# Side-chain edits in a nanobody against a Paenibacillus YrhK domain-containing protein

The target is a YrhK domain-containing protein from Paenibacillus, and the sequence used may be one domain of it. The site is mostly helical and mixes acidic side chains with hydrophobic patches.

Target sequence: MKVYNKHYIKACESFLYMTTDDIIARQLRSENRLLVNEYLVKIGTLVFMGAFFLTSNLVVPSELSFIRWSLSEIIIYIGLLYFASRSSKRCRAFSDAAEIMLQFDTEEARRTYFDEKLRHQL

Starting nanobody (VHH) sequence: QVQLVESGGALVQPGGSLRLSCAASGFFDINFNMRWYRQAPGKEREWVAYIHRAIDRTSYEDSVKGRFTISRDDARNTVYLQMNSLKPEDTAVYYCAKPERRRGGKRYLSWGQGTQVTVSS

Predicted complex (target, then binder):
């Protein structure tokens, strides 16, 4: 038995007052954001690798400067991965919620489903 | 107007495997936003699986994860649902669906006629 995560339930809740056209449009925007996040991670990884290579091979002045630059590069890269991961989790939840809500033809059916199955998990 | 034709439904024993196909007739790009739903007798339709071409992303309803796999064949404009480890509760009419837009109108889901899958001894 699955307890749904909060992003999924909130996404379903947001769809209750939308038309089918709006739900499909919102799902497409979420899927486009997932694509953007994928490229952001790929490009950011290449940039990080290049920056770390330069720091490792070109920074000479002191051990402290090398440590500070290397830690800064790592922290920025970890921040990028965290941002992309969080954004993608929300977007996947919205897309999955859209699939559930699109199984119903009317707004009334969606509200009935949400009230019966999901509202108690808010 | 594009028609969706599901096929591959059959009677299978529990634990068996089956592959469903969803082919489109006419001009369309079925590689985006294709999904499978199913409807058991006396129950509401429920979502099963989803595939998005642009990011090669798939997602599944929890009860079918690890057992069902959605895939596509771009050359044939066909989407497949490979169903393994079938259970009696998977018995339903399976539909594929895609979003459509009437000229000058709002988007809606367009459904095929369905294909019957029966899992019993």
């Amino acid at each position: 038995m699955k307890v749904y995560n909060k992003h999924y339930i909130k996404a379903c809740e947001s769809f209750l007052y939308m038309t089918t056209d709006d739900i499909i449009a919102r799902q497409l925007r979420s899927e486009n954001r997932l694509l953007v996040n994928e490229y952001l991670v790929k490009i950011g990884t290449l940039v990080f690798m290049g920056a770390f290579f330069l720091t490792s091979n070109l920074v000479v002045p002191s051990e402290l400067s090398f440590i500070r630059w290397s830690l800064s590069e790592i922290i920025i890269y970890i921040g990028l991965l965290y941002f992309a991961s969080r954004s993608s989790k929300r977007c996947r939840a919205f897309s999955d919620a859209a699939e559930i809500m699109l199984q119903f033809d009317t707004e009334e059916a969606r509200r009935t489903y949400f009230d019966e199955k999901l509202r108690h998990q808010l | 107007q594009v028609q969706l034709v599901e096929s591959g439904g059959a009677l299978v024993q529990p634990g068996g495997s089956l592959r469903l196909s969803c082919a489109a007739s006419g001009f369309f790009d079925i590689n985006f936003n294709m999904r499978w739903y199913r409807q058991a007798p006396g129950k509401e339709r429920e979502w099963v699986a989803y595939i998005h071409r642009a990011i090669d992303r798939t997602s599944y309803e929890d009860s079918v994860k690890g057992r069902f796999t959605i895939s596509r064949d771009d050359a044939r404009n066909t989407v497949y649902l490979q169903m393994n480890s079938l259970k009696p509760e998977d018995t339903a009419v399976y539909y594929c669906a895609k979003p459509e837009r009437r000229r000058g109108g709002k988007r809606y889901l367009s459904w095929g006629q369905g294909t019957q899958v029966t899992v019993s001894s």

All structures and binding outcomes here are predictions, with no affinity measurements behind them. Numbering is sequential along each chain and follows no antibody scheme.

In the starting model, the binder's CDR1 meets target Q27 and E99, its CDR2 lies around target E31 and D96, and its CDR3 covers target D21, I24 and A25. The framework reaches target K2 and the stretch from E99 to D105. Each candidate is made from, and compared with, the best design so far, called the template.

## The CDR1 and CDR2 face and its CDR3 border

The first candidate, R35N with I55N, is predicted to reduce affinity sharply relative to the template. Binder R35 forms a salt bridge with target E99 and a hydrogen bond with target Q27, while binder I55 rests against target L35. The candidate has no reliable docked structure. Asparagine is probably too short and neutral to replace the arginine and too polar to replace the isoleucine, but the two effects cannot be separated.

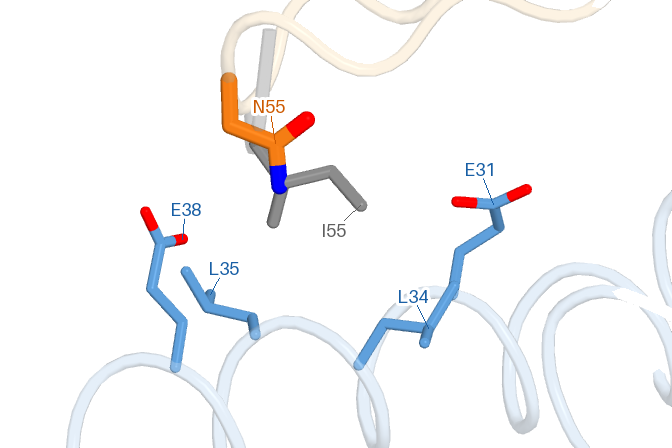
I55N is overlaid on the template's pose near target E31, L34, L35 and E38, with the old side chain gray, the new one orange and target residues blue. Dashes in these pictures mark polar contacts in a single prediction; the description keeps to bonds found in a majority of the models.

Once R35N and L109Y are in place, the binder is expected to bind far more loosely. The charge facing target E99 is again removed, and a larger ring replaces the CDR3 leucine that touches target L102. No dependable pose emerges. R35N is the common suspect in both candidates, although neither isolates it.

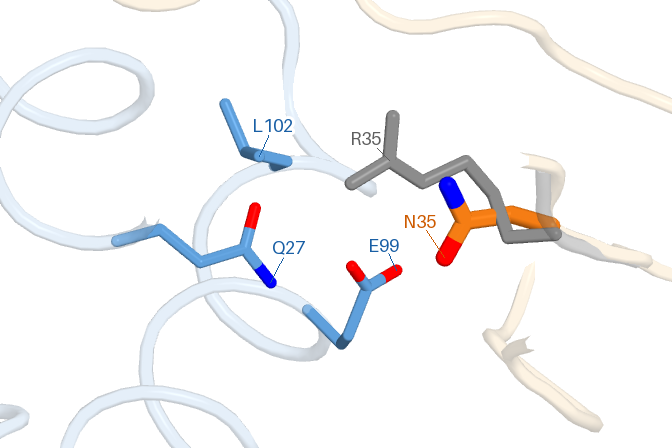
R35N is superimposed on the template's pose beside target Q27, E99 and L102.

Carrying R57Y, the nanobody is probably a much weaker binder than the template. R57 in CDR2 pairs with target E31, lies against L34 and donates a hydrogen bond to S95. The candidate's placement is uncertain, but a rigid, neutral ring is unlikely to match arginine's combination of reach and charge.

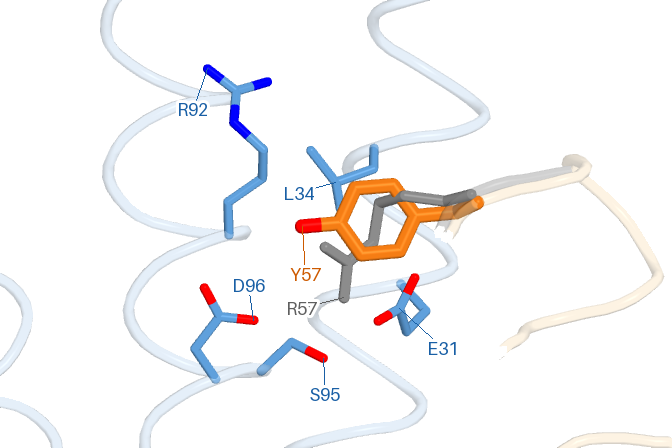
R57Y is laid onto the template's pose among target E31, L34, R92, S95 and D96.

The A54D and Y108F pair seems to hurt predicted binding severely. Binder A54 in CDR2 only grazes target L35, and binder Y108 in CDR3 only grazes target T20 and I24. These marginal contacts do not explain the loss, and the candidate gives no trustworthy pose to inspect.

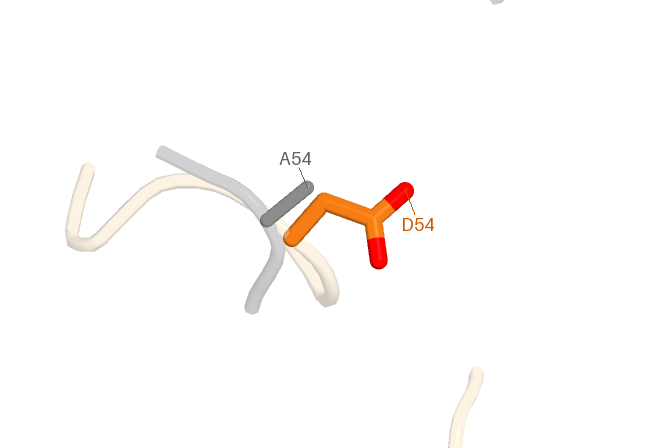
A54D is shown on the template's pose, with no target residue close enough to draw.

R35H alone is predicted to reduce affinity greatly, and it leaves the binding geometry unresolved. Histidine is shorter than arginine and mostly uncharged, so it probably cannot link target Q27 and E99 in the same way. This single edit shows that binder position 35 matters in its own right.

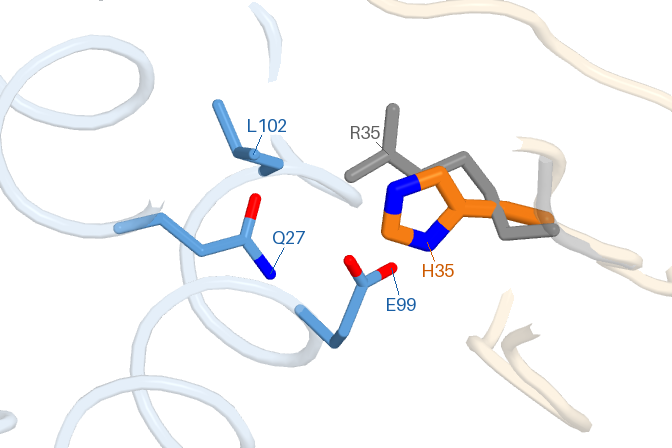
R35H is overlaid on the template's pose with target Q27, E99 and L102.

With H52Y in place, the modelled binder holds the target far more loosely. H52 in CDR2 sits against target E31, and the tyrosine candidate cannot be placed with confidence. The larger ring may crowd this part of the interface.

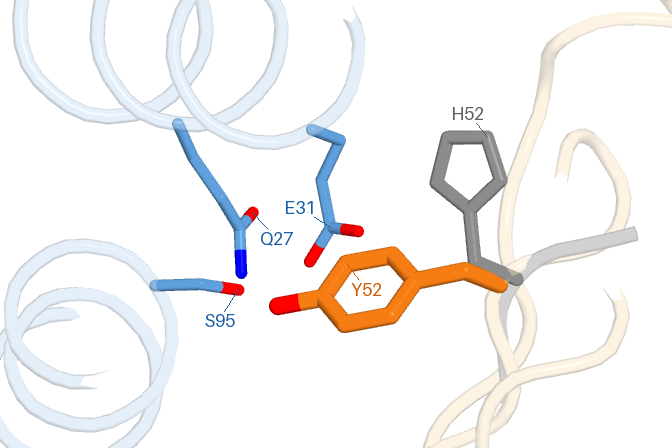
H52Y is superimposed on the template's pose near target Q27, E31 and S95.

Carrying N33D and Y108R, the nanobody is probably a far weaker binder, with no settled pose in the prediction. N33 in CDR1 only brushes target L28, and binder Y108 is similarly peripheral. A new carboxylate may be unwelcome at this acidic site, but the contacts implicate neither edit clearly.

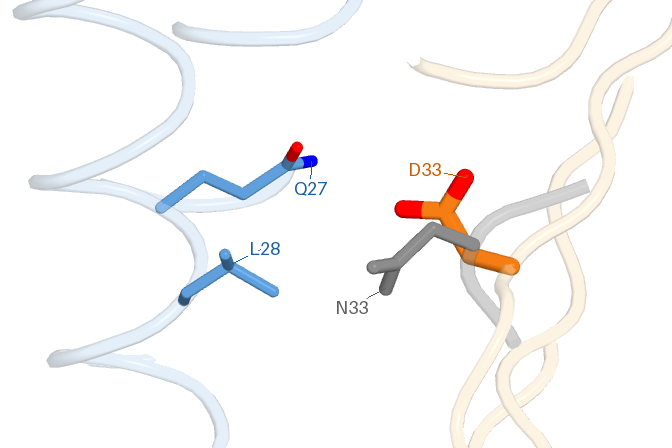
N33D is laid onto the template's pose beside target Q27 and L28.

The S59G edit seems to hurt computed binding badly, and no reliable complex results. It removes the CDR2 hydroxyl that hydrogen-bonds to target D96. Loss of that bond is a plausible cause, as is the added backbone flexibility of glycine.

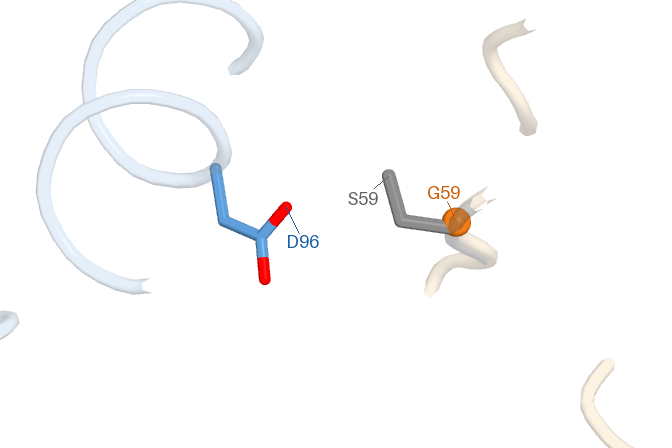
S59G is shown on the template's pose next to target D96.

R57A is predicted to reduce affinity steeply compared with the template. The pose is again undetermined, but a methyl group cannot supply arginine's polar contacts with target E31 and S95. Since both a small and a large replacement fare poorly, the loss of arginine's chemistry is a likelier cause than crowding. The starting design remains the template.

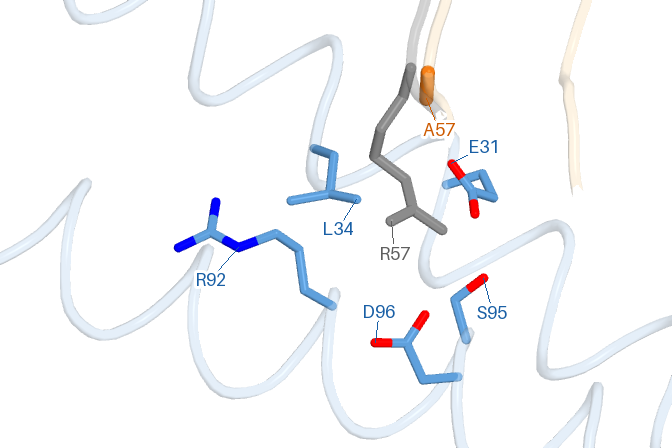
R57A is overlaid on the template's pose among target E31, L34, R92, S95 and D96.

## CDR3 position 107 and CDR2 position 50

Once Y50T and R107Y are introduced, the binder is predicted to bind more tightly, and this candidate becomes the template. Binder Y107 keeps the backbone hydrogen bond to target D21 and the packing against I24 and A25. It gives up the salt bridge to D21 but reaches target L28, and an aromatic ring plausibly suits this hydrophobic patch.

Binder T50 loses the tyrosine's contacts with target Q27 and E31, stays against E99 and adds a hydrogen bond to it. Elsewhere, binder N33 gains a hydrogen bond to target E31 and binder L109 meets target I24. Binder Y37 loses its bonds to target E99, and binder R57 its salt bridge to target E31. The gain cannot be assigned to either edit alone.

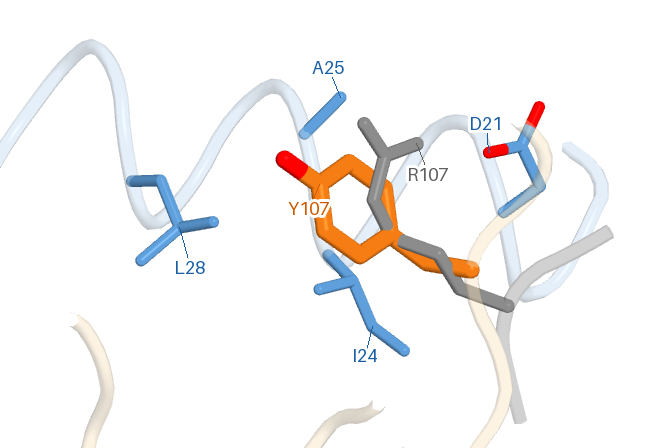
R107Y is shown with target D21, I24, A25 and L28.

Carrying Y107D, the nanobody is expected to be a much weaker binder than the new template, and it has no credible pose. Aspartate would remove the ring from target I24, A25 and L28 and bring a negative charge near target D21. Both probably contribute, and the template keeps Y107.

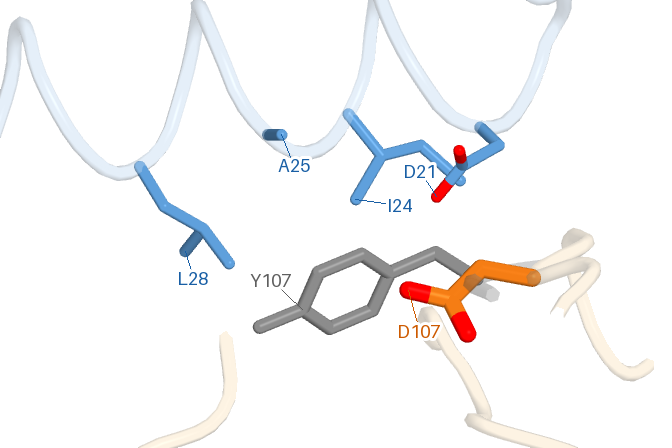
Y107D is laid onto the template's pose near target D21, I24, A25 and L28.

The T50H and Y107W pair seems to make little difference to predicted binding and is not carried forward. Binder H50 engages target E99 as threonine does, and binder W107 reproduces the tyrosine's contacts. Binder Y37 regains a hydrogen bond to target E99, while binder P99 loses contact with target I24. Position 107 appears to accept either aromatic ring, although the two edits could be offsetting each other.

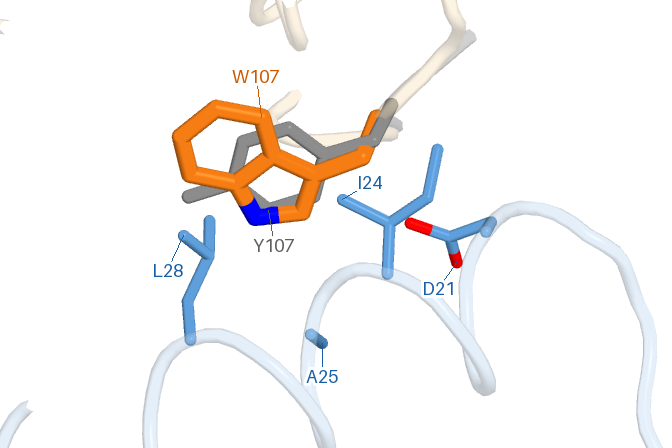
Y107W is shown against target D21, I24, A25 and L28.

## CDR2 around target E31

H52G is predicted to enhance affinity and joins the template. Binder H52 at this stage both touches and hydrogen-bonds to target E31, whereas glycine hardly reaches it. In exchange, binder N33 settles against target E31, and binder Y37 recovers hydrogen bonds to the side chain and backbone of target E99. Removing the ring may let neighbouring residues seat better, outweighing the direct bond lost.

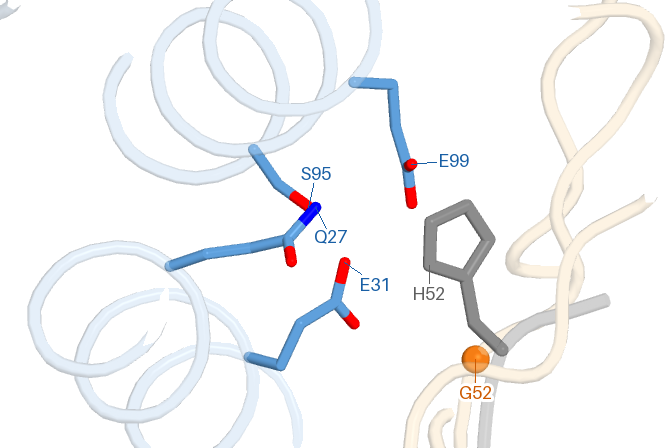
H52G is shown with target Q27, E31, S95 and E99.

Once T50Y restores the starting tyrosine, the binder is computed to bind more tightly, and the edit is kept. Threonine contacts only target E99, whereas the ring spans target Q27, E31 and E99 and forms a hydrogen bond with E31. Binder N33 gains contact with target L28 and binder W47 bonds to target E99, although binder Y37 loses its bond to that residue's backbone. Broader coverage probably explains the gain. This suggests that R107Y drove the earlier paired improvement, with the caveat that binder position 52 has since changed.

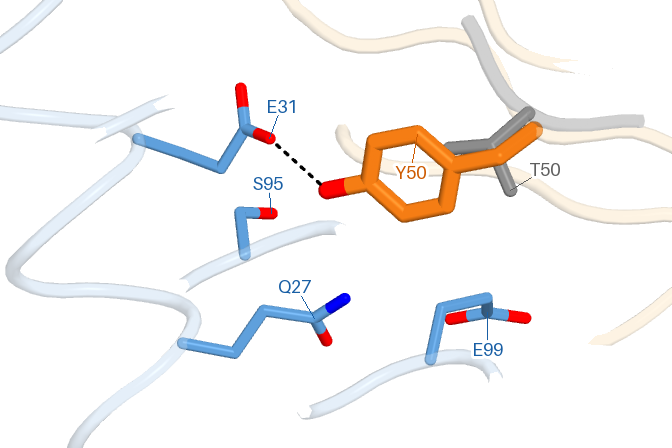
T50Y is shown among target Q27, E31, S95 and E99.

Carrying R57H, the nanobody is probably a weaker binder by prediction, so the template keeps arginine. Binder R57 now forms salt bridges with target E31 and D96 and a hydrogen bond with S95. Histidine still lies against target L34 and R92, but offers only hydrogen bonds to the acids and misses S95. Binder R53 gains a backbone bond to target E31, while binder I55 loses its hold on target E38 and binder D62 its packing against target K2. As with tyrosine and alanine, the missing positive charge is a likely cause.

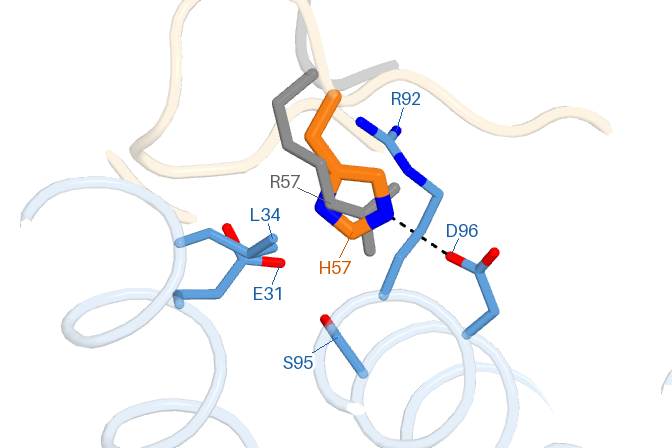
R57H is shown with target E31, L34, R92, S95 and D96.

The G52S edit seems to hurt predicted affinity and is not kept. Serine adds a hydrogen bond to target E31, which glycine scarcely contacts. However, binder N33 comes away from target L28, binder A54 leaves target L34, and binder I55 loses its backbone bond to target E38. Together with the histidine and tyrosine results, this suggests that even a small side chain here disturbs the surrounding fit.

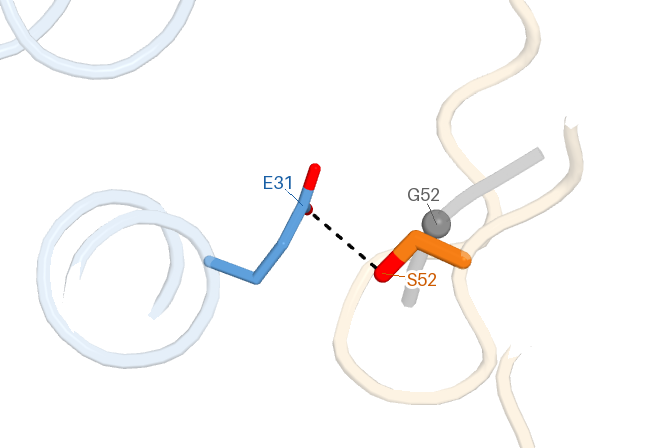
G52S is shown beside target E31.

## The whole interface

The best design in the series differs from the start by H52G and R107Y. It is predicted to bind far better than the starting nanobody, and its interface is modelled with confidence.

Final sequence: QVQLVESGGALVQPGGSLRLSCAASGFFDINFNMRWYRQAPGKEREWVAYIGRAIDRTSYEDSVKGRFTISRDDARNTVYLQMNSLKPEDTAVYYCAKPERRRGGKYYLSWGQGTQVTVSS

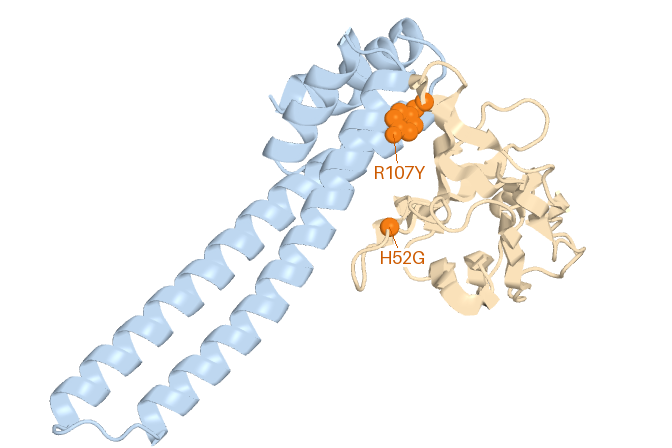
The final complex is shown with the target pale blue, the binder pale orange and the changed positions, H52G and R107Y, as orange spheres.

The predictions favor long, positively charged side chains opposite the target's central acids: binder R35 facing target E99, and binder R57 facing target E31 and D96. A serine at binder position 59 adds a hydrogen bond to target D96. They also favor tyrosine at binder position 50, across target Q27, E31 and E99, with glycine at 52 apparently leaving its neighbours room. At binder position 107, tyrosine, or possibly tryptophan, suits the patch formed by target I24, A25 and L28. Framework residues Y37, R45 and W47 cover the target from E99 to D105, although no edit tests them.

The predictions argue against replacing either arginine with a shorter or neutral residue, putting glycine at 59, adding bulk at 52 or placing an acid at 107. They also disfavor an extra hydrogen bond when it comes at the cost of neighbouring contacts.